Client: A phenylalanine near the start of the target's chain stands out, with the binder's third helix gathered against it. The target is a WYL domain-containing protein from Phaeobacter sp. 11ANDIMAR09, and the binder is a 64-residue minibinder.

Target: MKRPFSQFLRLVWIDSRLEQGTINRSDIAAAFGMSIPQASNDLKAYQTDHPNRIEYDHRAKTYQRPHRTKPAYPQHLRLQVQTTVHAVNTHREAAQ

Starting binder: EFDLDPDNEKQVRIGLEAMIKYLNSPKGKKLVKKHAKKFSVDEAILIVFKEGMKEAKKAIKKAQ

Predicted starting complex, target first:
């Protein structure tokens, strides 16, 4: 199923965060200013598209990259999306 | 897998640098403030990403 471009960008962001550490729905909701149910849908969409590149750690209660698993998206795309999300959140907070 | 064409890898670097420069410029900051005030954060991210990609593509073309 073809995903809206905005959701595609959120999946790329999830992929970039899994390279840095763990992720939860609250991280996605905060980064994109959206609801927890919507963030949950994004994680499900990522799992659907990339079932072997994300796992839930029941002990830590977080999502993480499985050991020895590569990211789903090219490094340049991950960096471009990460940079954009950071800039938007940083600059809008400074304007408050 | 990242054994990319050197020209392609150079274009990626040029584009990313241009995008970062634009997003940190006064014009880029104004774009963020305008759209974050008018739209949801998610919508603002989409718009800003598209504008940043336009700047990246211009820089790549100029370097050719």
């Amino acid at each position: 199923m073809k995903r809206p471009f905005s959701q595609f960008l959120r999946l790329v962001w999830i992929d970039s965060r899994l390279e840095q550490g763990t992720i939860n729905r609250s991280d996605i909701a905060a980064a994109f200013g959206m609801s927890i149910p919507q963030a949950s849908n994004d994680l499900k969409a990522y799992q659907t598209d990339h079932p072997n590149r994300i796992e839930y750690d029941h002990r830590a209660k977080t999502y993480q990259r499985p050991h020895r698993t590569k990211p789903a998206y090219p490094q340049h795309l991950r960096l471009q999306v990460q940079t954009t999300v950071h800039a938007v959140n940083t600059h809008r907070e400074a304007a408050q | 897998e990242f054994d990319l064409d050197p020209d392609n890898e150079k274009q990626v670097r040029i584009g990313l640098e241009a995008m970062i420069k634009y997003l940190n410029s006064p014009k880029g900051k104004k774009l963020v403030k305008k759209h974050a005030k008018k739209f949801s954060v998610d919508e603002a991210i989409l718009i800003v990403f598209k504008e940043g990609m336009k700047e990246a593509k211009k820089a790549i073309k100029k370097a050719q």

Consultant: That is target F5, in a largely helical site. Every structure and change in binding here comes from computation, not measurement. Each variant mutates the binder and is compared with the working design, the best so far.

Client: In helix 3, I45 touches target F32, V85 and V88, while F49 touches target F5, L9, Q80, V81 and T84. Does I45L with F49A enhance binding?

Consultant: No, predicted binding falls sharply, and no reliable pose emerges. Losing the ring probably empties a hydrophobic pocket, though the reshaped side chain at 45 may contribute.

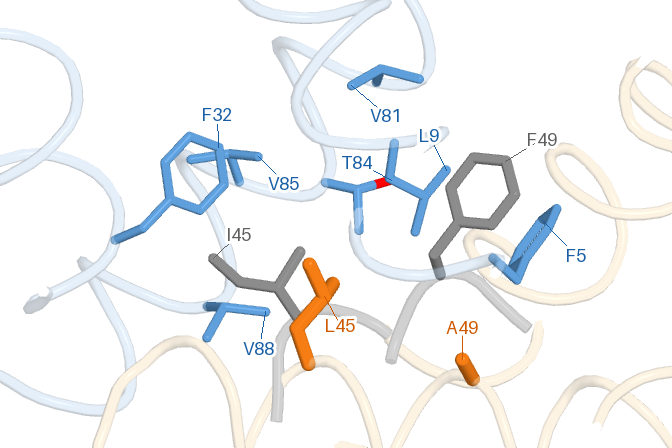
I45L and F49A near target F5, L9, F32 and V88, with old side chains gray, new ones orange and target residues blue. Each close-up shows one of several predicted models, with close polar atoms joined by dashes; the discussion ignores those that don't recur across predictions.

Client: N24, in helix 1, grazes target H91. How does N24Q, together with F49H in that pocket, alter recognition?

Consultant: Modelled recognition worsens greatly. Q24 makes no lasting contact, H49 loses target F5 and Q80, and binder L23 leaves target T83, A87 and H91. A smaller, more polar ring probably suits the pocket poorly.

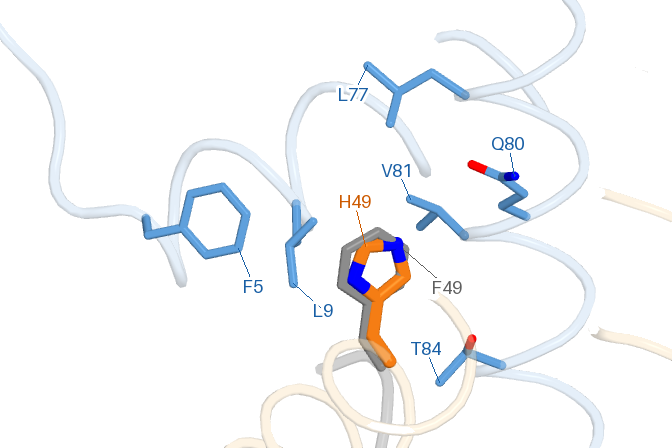
F49H among target F5, L9, V81 and T84.

Client: L16, in helix 1, rests against target L79 and Q80. Tell me whether L16I with F49Y gains or loses affinity.

Consultant: Neither; predicted affinity is about the same, so the starting design stays. Both residues keep their predecessors' partners, presumably because one remains aliphatic and the other retains a six-membered aromatic ring.

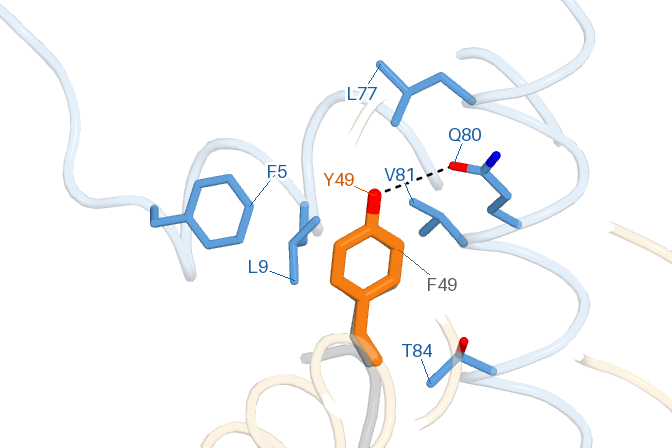
F49Y among target F5, L9, Q80 and V81.

Client: V32, in helix 2, touches target V88 and H91. D42, in helix 3, salt-bridges target R10, meets M34 and shares a backbone hydrogen bond with F32. Is V32A with D42Y bad news?

Consultant: Yes, the prediction is very bad, with no dependable pose. Tyrosine cannot supply the salt bridge and alanine offers less surface; either could matter.

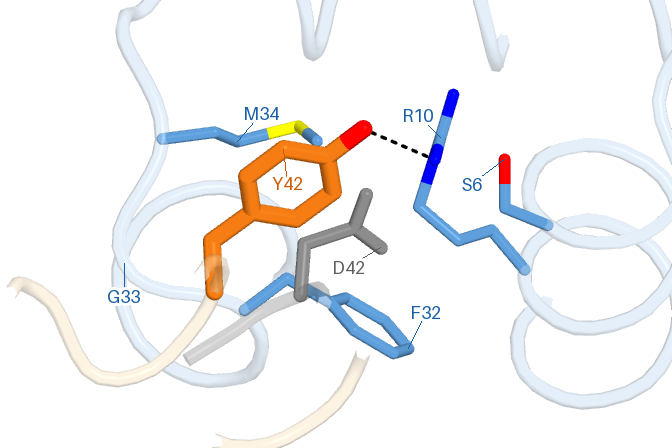
D42Y beside target R10, F32 and M34.

Client: In helix 1, I20 only brushes target T83. Is I20L an improvement when combined with L16A, beside target L79 and Q80?

Consultant: No, a predicted regression. L20 settles against target T83, but A16 keeps only L79. Alanine is probably too short to cover this patch.

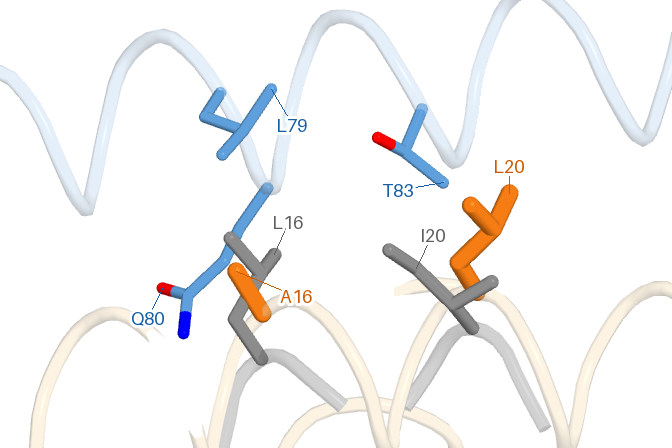
L16A and I20L with target L79, Q80 and T83.

Client: V12, in helix 1, touches target H76, and L46, in helix 3, touches target F5 and S6. Does V12A with L46E enhance binding?

Consultant: Yes, predicted binding improves, and this becomes the working design. A12 keeps target H76, while E46 keeps F5 and S6 and adds L9. Glutamate's methylenes may provide packing while its charge stays near solvent, but neither mutation can be credited alone.

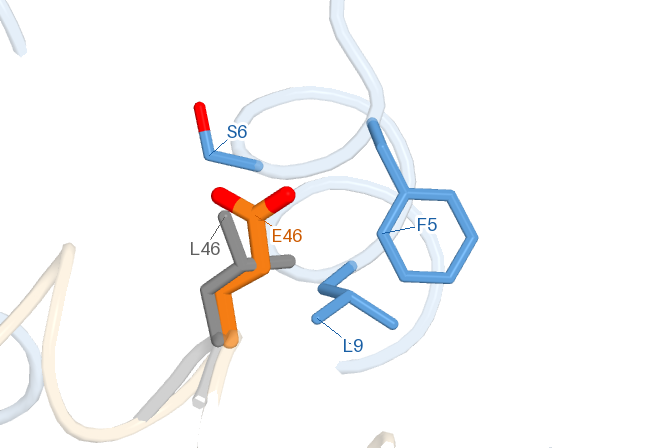
L46E with target F5, S6 and L9.

Client: M19, in helix 1, lies against target Q80, and A36, in helix 2, skims target R92. How does M19Q with A36Y alter recognition?

Consultant: Computed recognition worsens, although Q19 hydrogen-bonds to target T84 and the Q80 backbone, and Y36 leans on R92. The new bonds may not repay the cost of stripping water from an amide.

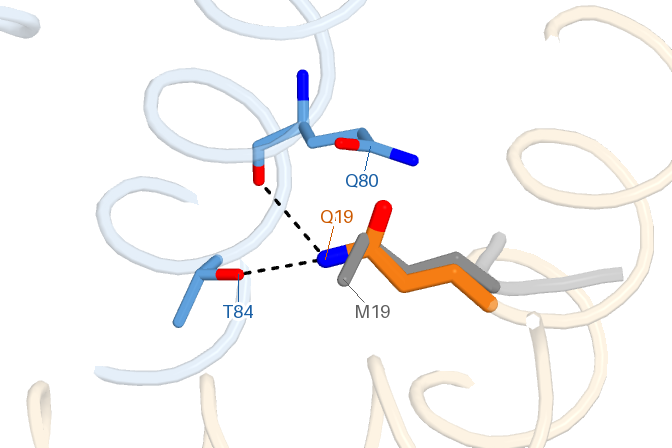
M19Q with target Q80 and T84.

Client: Returning to the hydrophobic pair over target F32, V85, L9 and V81, does I45A with F49E gain or lose affinity?

Consultant: It loses much predicted affinity and has no convincing pose. A likely cavity at 45 coincides with a charge in greasy surroundings at 49.

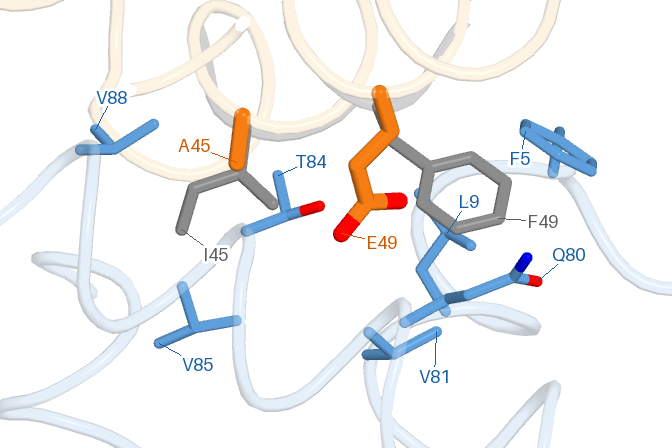
F49E and I45A overlaid on the working design's pose, near target F5, L9, V81 and V85.

Client: F2, in the opening loop, touches target K70. Is F2H bad news alongside V32A, next to target V88 and H91?

Consultant: Yes, very bad in the model. The binder shifts: H2 meets target Y73 and P74, A32 loses V88, and helix 1 gives up contacts with H76, L79 and Q80. Binder D3 gains a salt bridge to target R53, apparently poor compensation. Both V32A variants fare badly, suggesting that position needs some bulk.

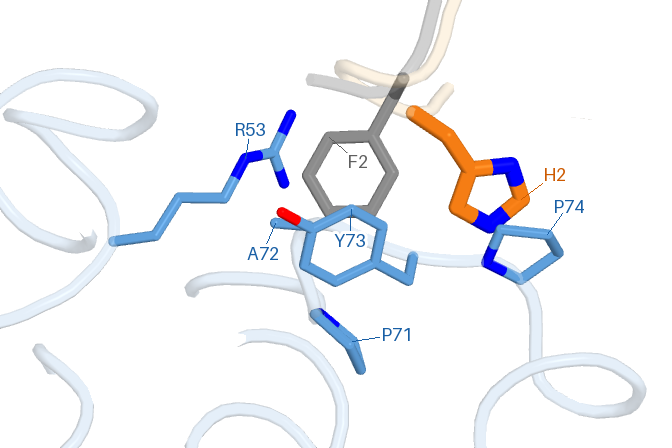
F2H near target R53, Y73 and P74, with the old binder overlaid on the new pose.

Client: V41, in helix 3, touches target F32, G33 and R92. Is V41T an improvement together with F49H, in the pocket by target L9 and V81?

Consultant: No, a large predicted regression. T41 hydrogen-bonds to target N89 and R92, but the pose moves, H49 retains only F5, and helix 1 again loses contacts. Histidine is the likelier culprit, given its earlier showing.

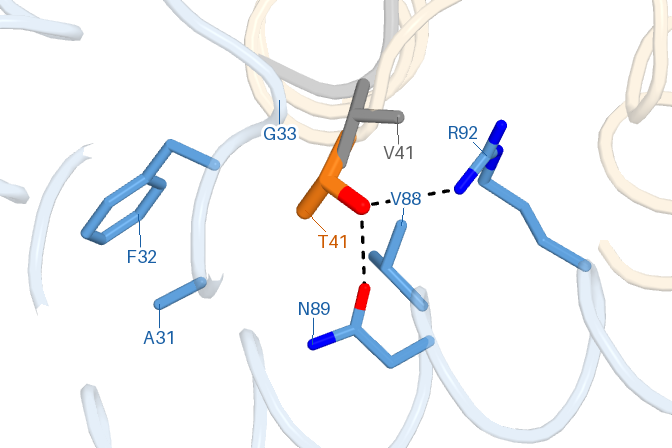
V41T with target F32, N89 and R92.

Client: K37, in helix 2, has no lasting target contact. Does K37Y enhance binding with I45R, facing target F32, V85 and V88?

Consultant: No, predicted binding drops steeply and the pose is uncertain. Arginine probably pushes a bulky charge into a nonpolar patch.

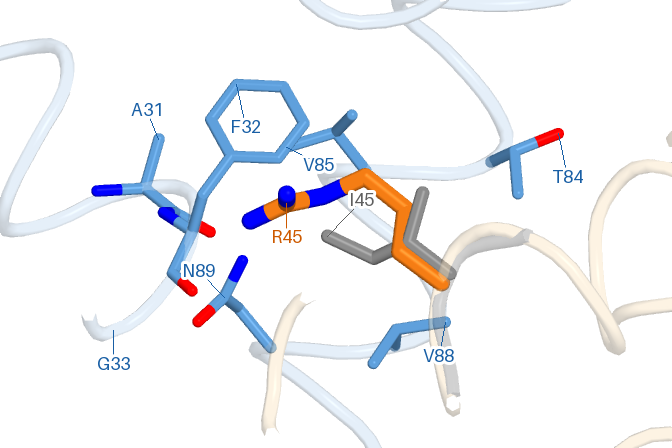
I45R overlaid on the working design's pose, near target F32, V85 and V88.

Client: M53, in helix 3, touches target Q80. How does M53Y alter recognition when paired with A36Y, at the edge by target R92?

Consultant: Predicted recognition worsens. Y53 keeps target Q80, and Y36 reaches R92 and A95. These contacts don't explain the decline, though both weakened variants of position 36 carry tyrosine.

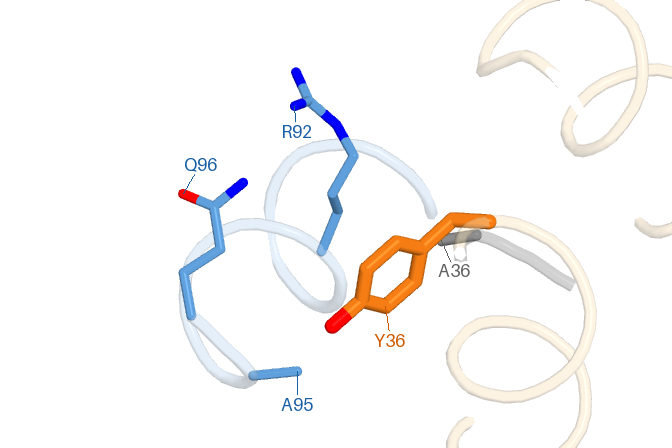
A36Y with target R92, A95 and Q96.

Client: I45F with F49A moves the ring from the pocket by target V81 to the patch by F32. Does that gain or lose affinity?

Consultant: It loses heavily in the prediction, and the binder docks differently. F45 touches target L9, F32, T84 and V85 but not V88; A49 reaches only F5. A ring one turn away seemingly cannot replace F49.

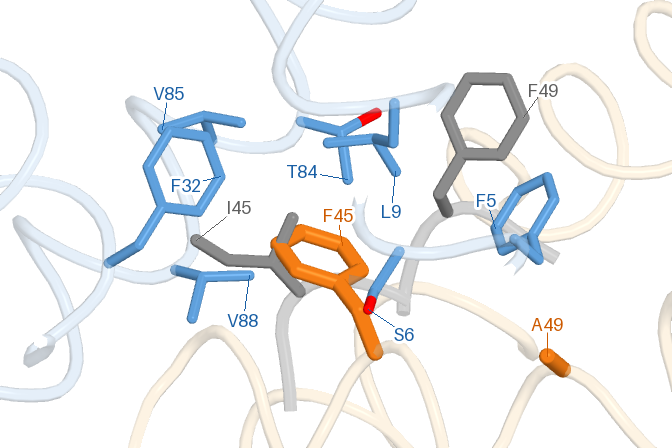
I45F and F49A with target F5, L9, F32 and V85.

Client: Is I20Q, just within reach of target T83, bad news with I45D, opposite target V85 and V88?

Consultant: Yes, the computed loss is large, with no trustworthy pose. Burying aspartate is probably costly, so this patch seems to welcome neither charge.

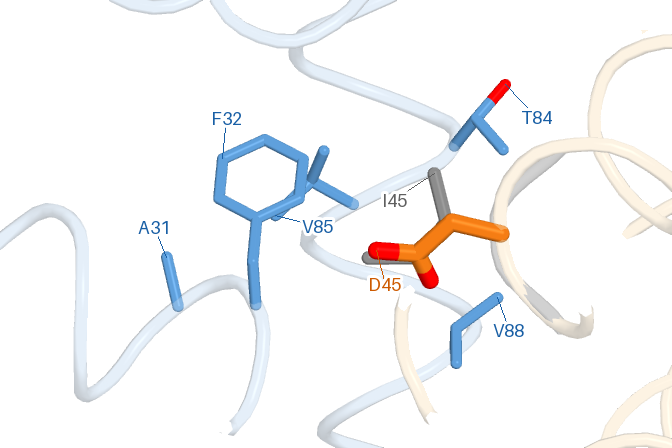
I45D overlaid on the working design's pose, near target F32, V85 and V88.

Client: K29, in helix 2, lies against target H91. Is K29H an improvement with I20S, at the fringe by target T83?

Consultant: No, a modelled regression. H29 still meets target H91 and S20 still grazes T83, so the contacts leave it unexplained.

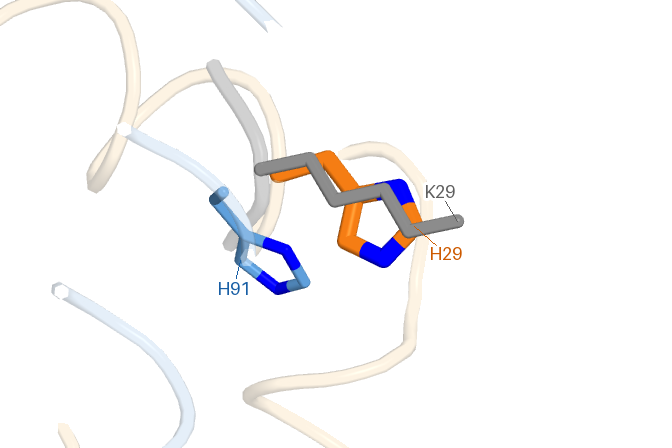
K29H beside target H91.

Client: D42 pairs with target R10, and E46 touches target F5, S6 and L9. Does exchanging the acids, D42E with E46D, enhance binding?

Consultant: No, predicted binding is far weaker, without a credible pose. Charge is conserved, so reach may matter: glutamate could misalign the salt bridge, and aspartate offers less packing.

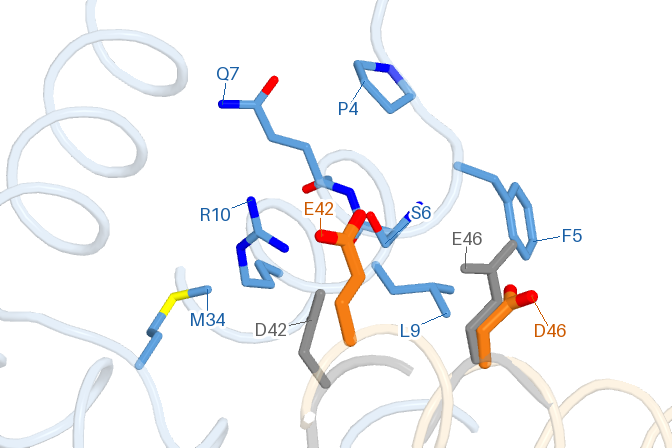
D42E and E46D overlaid on the working design's pose, near target F5, S6, L9 and R10.

Client: K50, in helix 3, touches target F5. How does K50L alter recognition with I45L, over target F32, V85 and V88?

Consultant: Modelled recognition worsens greatly. L50 keeps target F5, while L45 gains L9 and T84 but loses V88. Binder D42 gains a hydrogen bond to target S6 but loses its backbone bond to F32. Isoleucine's particular branching may seat this helix, although K50L could share the blame.

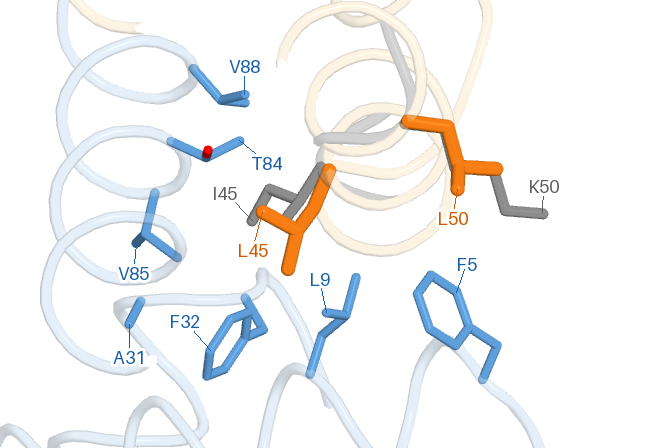
I45L and K50L with target F5, L9, F32 and V88.

Client: L16 covers target L79 and Q80, and N24 brushes target H91. Does L16H with N24L gain or lose affinity?

Consultant: It loses a great deal of predicted affinity. H16 trades target Q80 for a hydrogen bond to T83, L24 finds no stable partner, and binder L23 detaches, as it does in the N24Q variant. Position 16 may prefer an aliphatic chain, or N24 may help position helix 1.

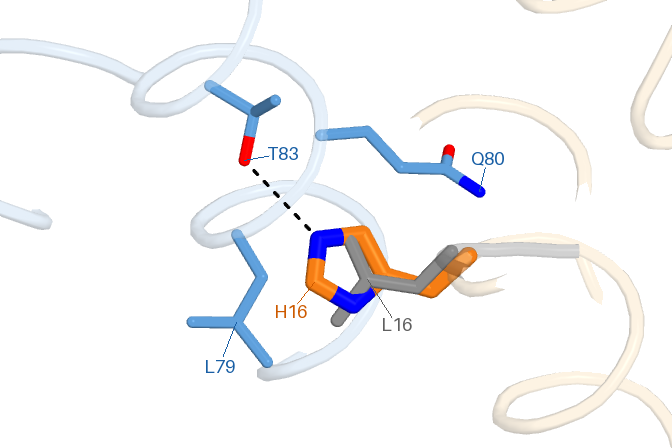
L16H with target L79, Q80 and T83.

Client: V32 touches target V88 and H91, and V41 touches target F32, G33 and R92. Is V32T with V41T an improvement?

Consultant: Yes, a predicted improvement, and it becomes the working design. T32 keeps its partners and adds target A87. T41 loses target G33 but hydrogen-bonds to R92, as do the backbones of binder A36 and F39. Binder L23 lets go of target A87 and H91. Threonine probably preserves valine's shape while offering a hydroxyl to this polar rim, though the mutations' shares cannot be separated.

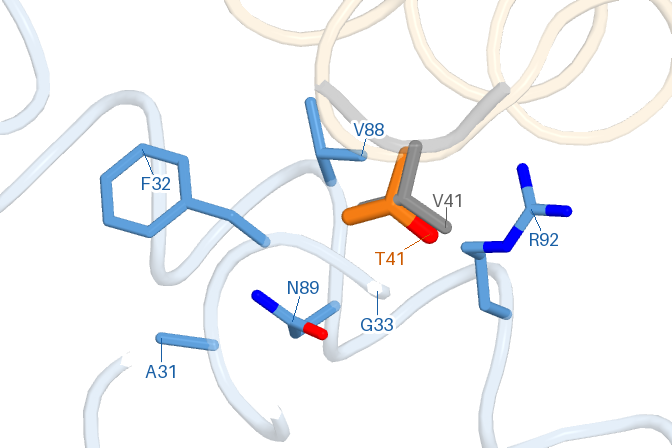
V41T with target F32, G33 and R92.

Client: Which design is best overall?

Consultant: That one, carrying V12A, L46E, V32T and V41T. It is predicted to bind far better than the start, with a confidently modelled interface.

Final binder: EFDLDPDNEKQARIGLEAMIKYLNSPKGKKLTKKHAKKFSTDEAIEIVFKEGMKEAKKAIKKAQ

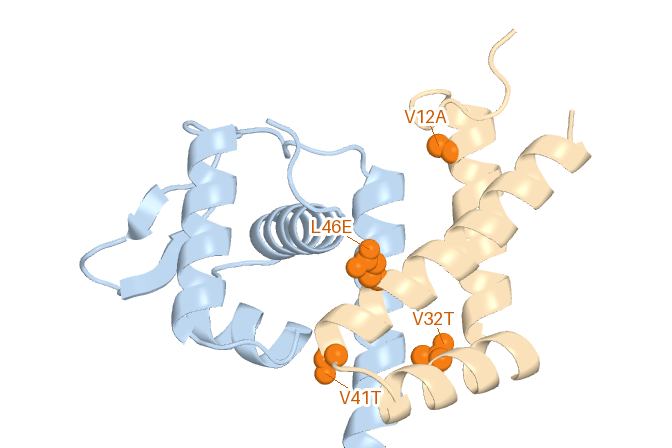
The final complex, with the target pale blue, the binder pale orange and side chains that differ from the start as orange spheres.

Client: What does this target want from a binder?

Consultant: The predictions favor a hydrophobic centre on helix 3: isoleucine at 45 against target F32, V85 and V88, and phenylalanine at 49 against target F5, L9 and V81, with tyrosine apparently tolerated. Around it, they favor aspartate at 42 for target R10, glutamate at 46 by target F5 and S6, and threonine at 41 for target R92. Helix 2 does best with threonine at 32 by target V88 and H91. Helix 1 suits leucine or isoleucine at 16 over target L79 and Q80, and accepts alanine at 12.

Since mutations come in pairs, individual preferences remain inferences. The predictions discourage charge or alanine at 45 and 49, histidine at 49, other shapes at 45, shrinking 16 or 32, tyrosine at 36, and exchanging the acids at 42 and 46. They favor added hydrogen bonds at the target's R92 rim, provided the hydrophobic centre stays intact.